# Mutating a nanobody against an Acidobacteriota arsenate reductase

The starting design was a nanobody (VHH) modelled against a mostly helical face of an arsenate reductase from Acidobacteriota.

Target sequence: MKAVLWMKSSCTTCRNAKAKLAELGIDVEVRDYFKKPLEAGELERMLPQDPTPMLGTKSPKYKELGLKDRRLSKAEAIVLMVMDNNLLKRPILVHPRGVIIGFDAGAYAKLVP

Starting nanobody: EVQVVESGGGLVQPGGSLRLSCAASGFTFSSSYSLMAWYRQAPGNQHERVAIIFGDGYANYPDSVKGRFTISRDNAKNTGYLQMNSLKSEDTAVYYCARRGLSESNFRVYTYWGQGTQVTVSS

This is the structural model for those sequences.
Amino acid sequence: MKAVLWMKSSCTTCRNAKAKLAELGIDVEVRDYFKKPLEAGELERMLPQDPTPMLGTKSPKYKELGLKDRRLSKAEAIVLMVMDNNLLKRPILVHPRGVIIGFDAGAYAKLVP
Amino acid sequence: EVQVVESGGGLVQPGGSLRLSCAASGFTFSSSYSLMAWYRQAPGNQHERVAIIFGDGYANYPDSVKGRFTISRDNAKNTGYLQMNSLKSEDTAVYYCARRGLSESNFRVYTYWGQGTQVTVSS
Repeated sequence: MKAVLWMKSSCTTCRNAKAKLAELGIDVEVRDYFKKPLEAGELERMLPQDPTPMLGTKSPKYKELGLKDRRLSKAEAIVLMVMDNNLLKRPILVHPRGVIIGFDAGAYAKLVP
Repeated sequence: EVQVVESGGGLVQPGGSLRLSCAASGFTFSSSYSLMAWYRQAPGNQHERVAIIFGDGYANYPDSVKGRFTISRDNAKNTGYLQMNSLKSEDTAVYYCARRGLSESNFRVYTYWGQGTQVTVSS
């Protein structure tokens, strides 16, 4: 099963993550959710029941809605992320050996046998 | 058929109060999956969100209305409210209720808007 890197092409951190994965020999399919917007079904499959680690805390909407002061249900997070794709933290690597949130070179290196 | 209907608008003097209602019907809303928000639009302006309430009752407001507006919901009646106090001329707008949620059966996000209710604050 091929790994998928959820990203935005113009995001510097995402490009750095892609480059690091290539350096490690980890082949990924890119899912650019600013070219094809997020869908609720794929978020349901990807998000944990507690969606907090998956929230993009630098998004203007995160601050505007006061999301730091409360926990969202998974369903609420899906609704908000479909409405504003910036609310999904990026990059996210979905790999057969695990899901890695954000750019984490050490975690990426652990996926290599 | 899903319907969202706003009511309670009208003409009021500065400093006055109005209470808007947002009634929904036509399918089952879950409080855990339903977000409700009030927006307003004055002529020549973009839509502005003036309140949002989450499933757990947490509410958030922009600075322009904070302390004057209060959003609430009665899930048993499938109805939400916007209490507007200390109204100013700049609050004049058409007010819209938006109901958003996630259908668990097909994992689709739905958004339903009412047709709006006019609020006019004039001396």

All structures and effects on binding described here came from computation, not experiment. Residues are numbered sequentially along each chain, not by an antibody scheme.

In CDR1, Y33 rested on target A75, and L35 on target E76, V79 and L80. In CDR2, F54 lay among target L67, R70, L72 and E76, the G55 backbone hydrogen-bonded to target E76, and I52 and N60 touched target L65. Binder D56 and Y58 both met target R70, while framework R49 formed a salt bridge with target E64. CDR3 covered target G41, E44 and the helix from A75 to M83.

## L102I

Predicted affinity fell with L102I. The CDR3 leucine had rested on target A75 and I78, whereas the mutant could not be placed reliably. Isoleucine branches nearer the backbone and may have fitted less easily, but there were no dependable contacts to confirm this.

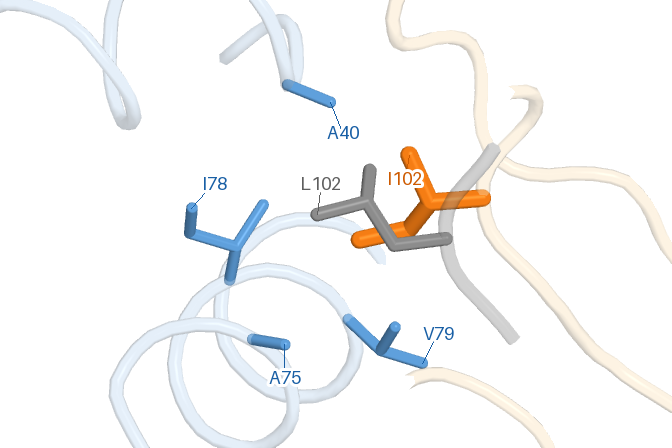
L102I beside target A40, A75, I78 and V79, with the old side chain gray, the new one orange and target residues blue. Only one of the repeated predictions is pictured each time, with dashes for its possible hydrogen bonds; the text counts only contacts that most of the models share.

## E104R

E104R left predicted affinity about where it was. The CDR3 glutamate had no lasting contact with the target, and arginine only grazed target A75. The starting design remained the incumbent.

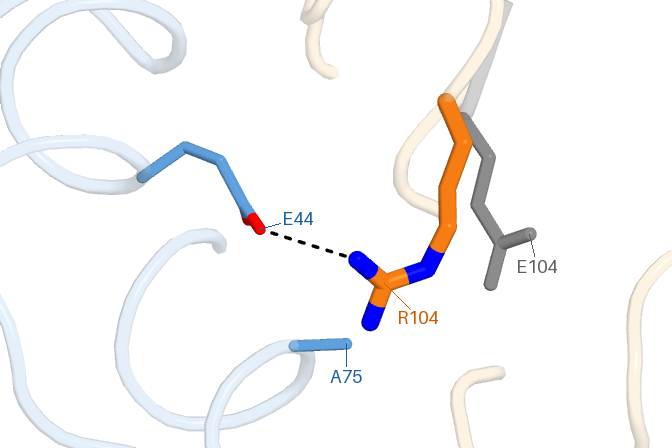
E104R with target E44 and A75.

## L102Y

L102Y was predicted to strengthen binding, and this mutant became the incumbent. Tyrosine kept leucine's contacts with target A75 and I78, extended to A40 and E44, and hydrogen-bonded to E44. A long ring with a polar tip plausibly suited this spot, where a nonpolar patch bordered an acidic residue. The gain came even though binder E104 now sat near the like charge of target E44.

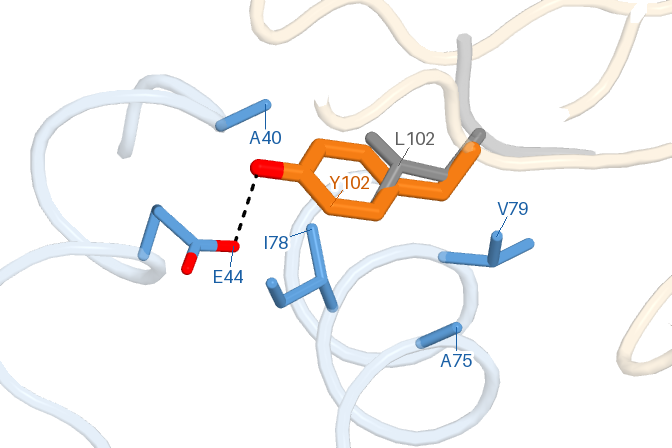
L102Y with target A40, E44, A75, I78 and V79.

## E104R alongside Y102

On the new incumbent, E104R made little difference to predicted binding. Arginine lay against target E44 and replaced the like-charge pairing with a salt bridge. The contacts did not explain the lack of benefit, although exposed salt bridges often barely repay the cost of displacing water. E104 stayed.

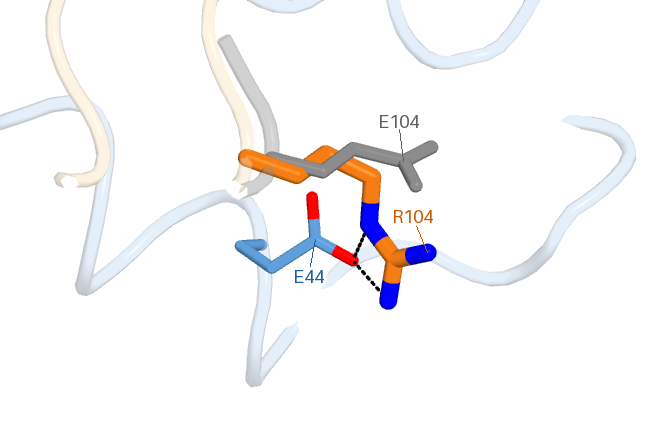
E104R next to target E44.

## D56Y

D56Y was predicted to weaken binding greatly. The CDR2 aspartate had formed a salt bridge with target R70, and no trustworthy binding arrangement emerged for the tyrosine mutant. The lost charge, the added bulk or both could have been responsible.

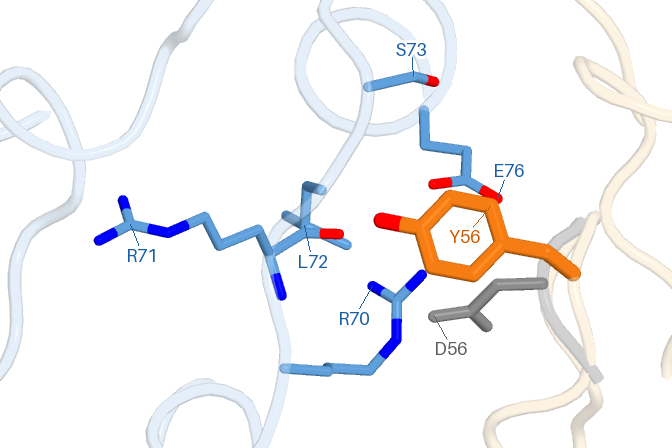
D56Y laid onto the earlier design's pose, with target R70, R71, L72, S73 and E76.

## L35I/F107L

Predicted affinity rose with L35I/F107L, and both mutations were carried forward. In CDR1, I35 kept the contacts with target E76, V79 and L80; in CDR3, L107 still met target G41 and E44. Elsewhere, binder V109 gained target I78, while binder F54 lost target L67. The reshaped hydrophobic side chains may have let the surfaces settle together better, but neither mutation could be credited alone.

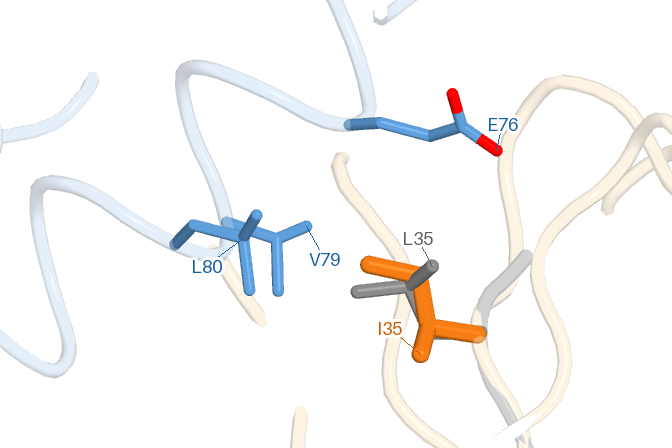
L35I with target E76, V79 and L80.

## F54Y

With F54Y, predicted affinity fell steeply. The incumbent's phenylalanine sat among target R70, L72, E76 and L80. Tyrosine kept only L80 and shifted to target L65, which binder I52 and N60 lost and binder Y58 picked up. Binder R100 also left target V79. The site apparently could not accommodate an added hydroxyl without disturbing its surroundings.

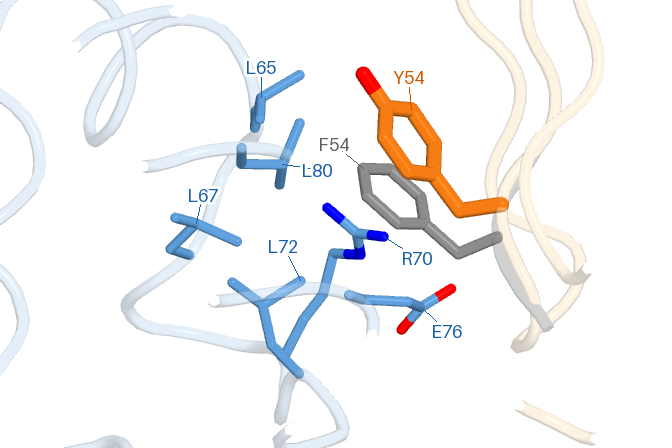
F54Y among target L65, L67, R70, L72, E76 and L80.

## F54Y/E104R

The pair F54Y/E104R was predicted to weaken binding. Y54 shifted as before, with the same changes around it, while R104 formed its salt bridge with target E44. The loss was smaller than with F54Y alone, so arginine may have compensated partly in this setting.

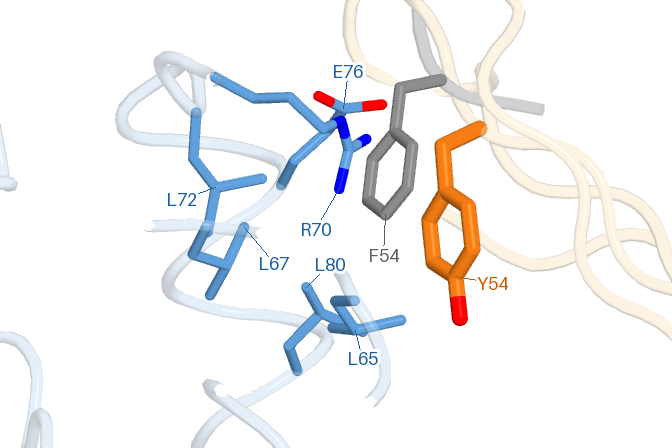
F54Y in the double mutant, with target L65, R70, L72, E76 and L80.

## E104R alongside I35, Y102 and L107

Added to the incumbent by itself, E104R left predicted affinity essentially level. A salt bridge again replaced the like-charge approach to target E44, suggesting that this charge pair mattered little in an otherwise intact interface. The mutation was not kept.

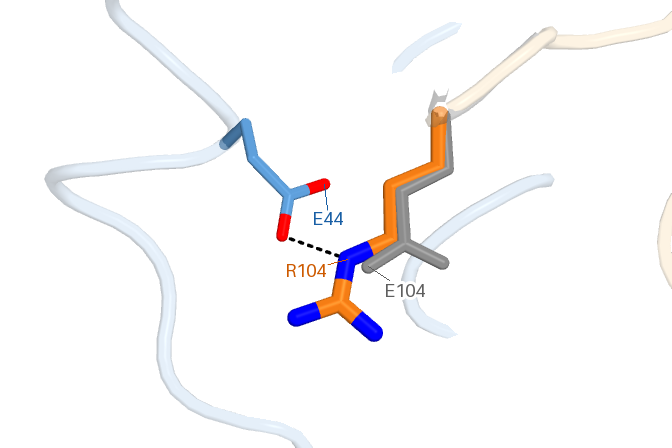
E104R and target E44.

## F54H

F54H brought a large fall in predicted affinity. Histidine touched target L65 and R70 but gave up L72, E76 and L80. Binder I35 lost target E76, binder I52 and N60 lost target L65, and binder D56 came near the like charge of target E76. The smaller, more polar ring was probably a poor substitute against the target's leucines.

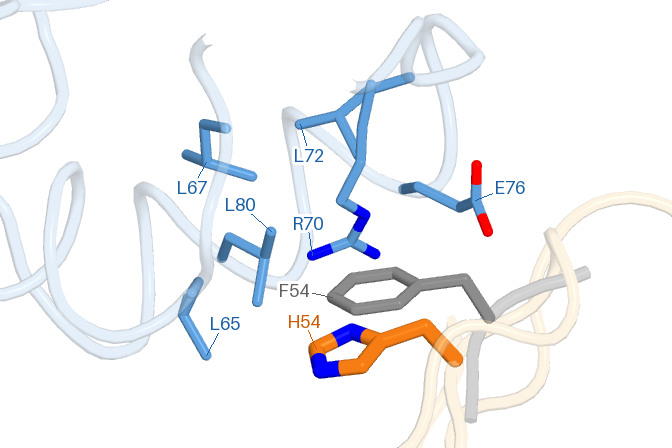
F54H among target L65, L67, R70, L72, E76 and L80.

## F54Y/N60H

Binding was predicted to weaken sharply with F54Y/N60H. Y54 again touched only target L65 and L80, and in the same loop H60 met target E64 where asparagine had met L65. Binder S34 gained a hydrogen bond to target E76, and binder Y58 replaced I52 against target L65. These new contacts did not appear to offset the displaced ring.

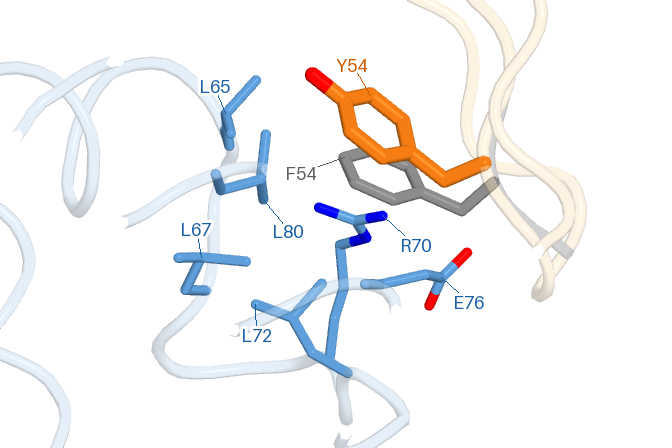
F54Y in the F54Y/N60H mutant, with target L65, R70, L72, E76 and L80.

## L107S

L107S lowered predicted affinity. Leucine had lain against target G41 and E44, whereas serine only brushed A40 and G41. A glycine leaves the helix surface open, and covering it probably took a larger nonpolar side chain, such as leucine or the original phenylalanine.

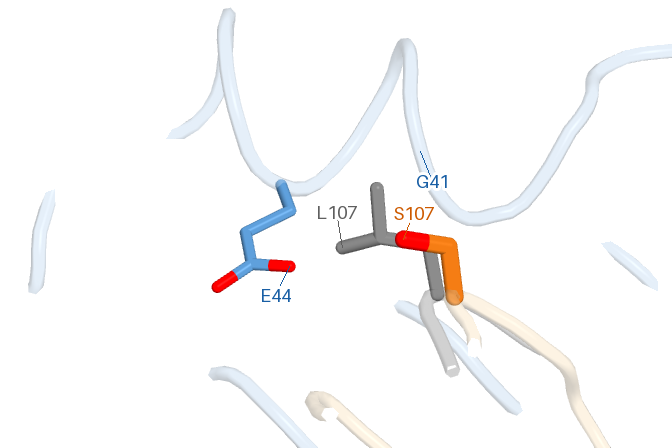
L107S with target G41 and E44.

## Y58W

Predicted binding held roughly steady with Y58W, which was not adopted. Tryptophan kept the CDR2 tyrosine's contact with target R70 and also spread over L65 and G66. That extra coverage seemed to offer no net benefit.

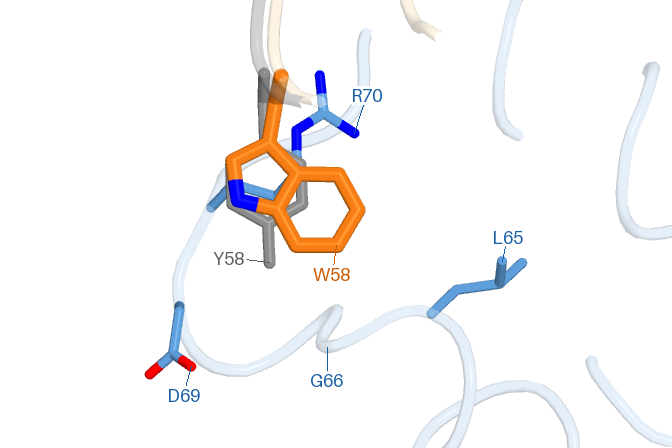
Y58W with target L65, G66, D69 and R70.

## R100K/V109D

R100K/V109D sent predicted affinity far below the incumbent's. In CDR3, K100 kept target M83 but lost V79, and D109 exchanged target I78, V79 and V82 for A40. CDR2 contacts changed too: F54 lost target L72 and E76, and F54 and Y58 replaced I52 against target L65. Putting a charge on a hydrophobic patch was a likely cause, though neither mutation was tried separately.

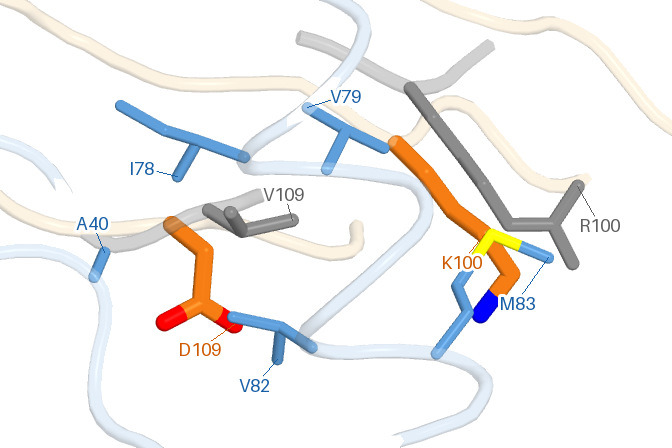
R100K/V109D with target A40, I78, V79, V82 and M83.

## Y58L/V109I

Y58L/V109I was predicted to weaken binding. L58 stayed against target R70 and added a backbone hydrogen bond to it, while I109 retained target I78, V79 and V82 and reached A40. These contacts did not account for the decline, and it could not be assigned to either mutation.

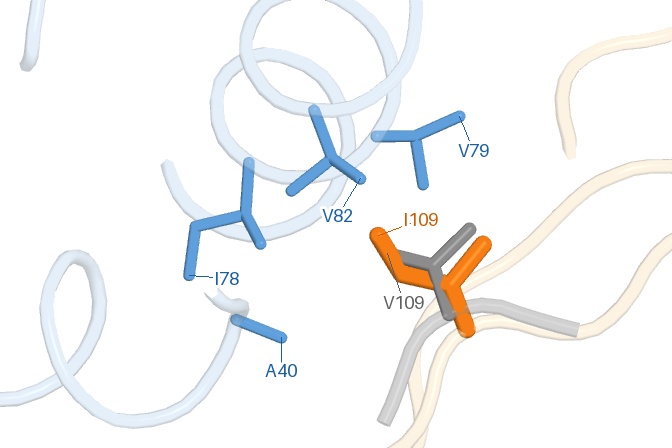
V109I with target A40, I78, V79 and V82.

## F54D

Predicted affinity dropped heavily with F54D. Phenylalanine had fitted among target R70, L72, E76 and L80, but the mutant's placement was uncertain. A short, charged side chain would presumably cover the leucines poorly and could repel target E76.

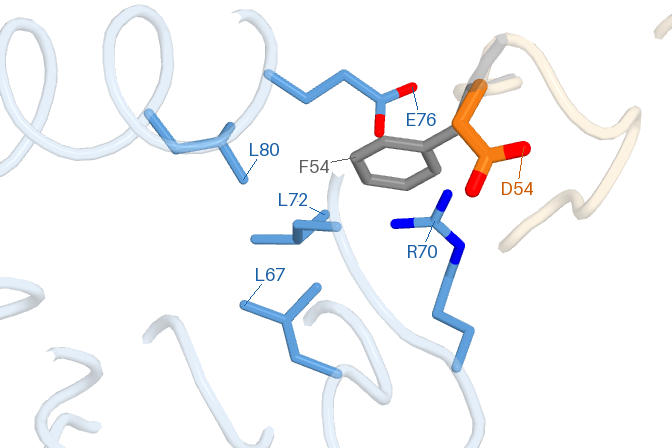
F54D laid onto the earlier design's pose, with target L67, R70, L72, E76 and L80.

## Y102L

The reversion Y102L made predicted affinity fall. Leucine held target A75 and I78 but lost A40 and E44, including the hydrogen bond. Binder E104 was no longer close to target E44, yet that relief seemed to count for less than tyrosine's reach.

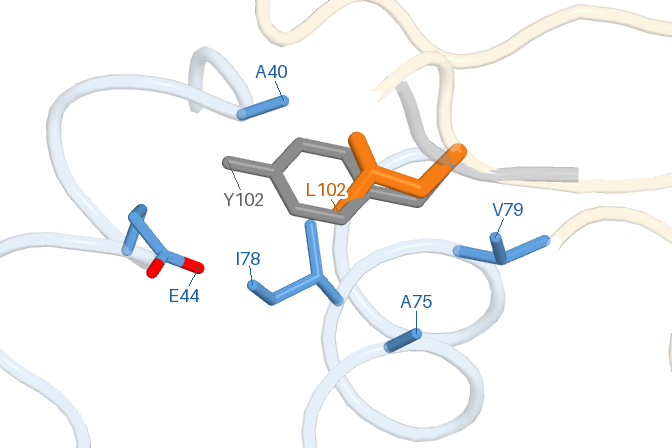
Y102L with target A40, E44, A75, I78 and V79.

## L35I/L102Y/F107L

The best design overall carried L35I/L102Y/F107L. It was predicted to bind far more strongly than the starting nanobody, and its interface was modelled with moderate confidence.

Final nanobody: EVQVVESGGGLVQPGGSLRLSCAASGFTFSSSYSIMAWYRQAPGNQHERVAIIFGDGYANYPDSVKGRFTISRDNAKNTGYLQMNSLKSEDTAVYYCARRGYSESNLRVYTYWGQGTQVTVSS

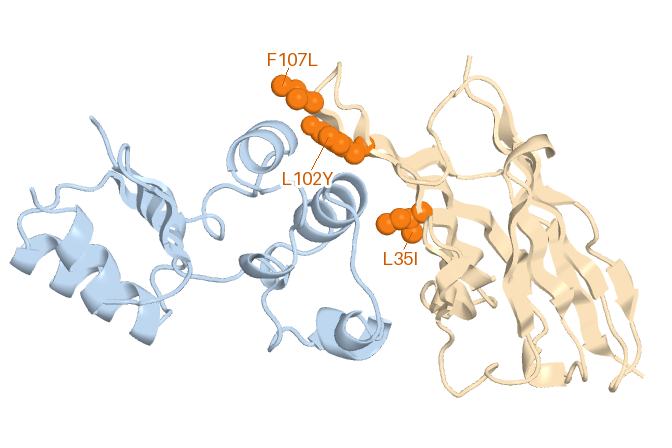
The final complex, with the target pale blue, the binder pale orange and the side chains of L35I/L102Y/F107L as orange spheres.

## What the predictions favored

The predictions favored hydrophobic coverage of the target's A75 to M83 helix and neighboring L72. Phenylalanine at binder position 54 was the clearest preference, with D56 nearby to pair with target R70. In CDR3, tyrosine was preferred at 102, spanning target A75 and I78 on one side and A40 and E44 on the other. Binder I35 and L107 were favored as a pair, and V109 matched the nonpolar patch of target I78, V79 and V82.

The changes to avoid were polar or charged replacements for binder F54, even tyrosine, along with D56Y, L102I and shrinking position 107 to serine. R100K/V109D and Y58L/V109I were disfavored as pairs. Neither a salt bridge from binder position 104 nor a larger ring at 58 was enough to raise predicted affinity above the incumbent's.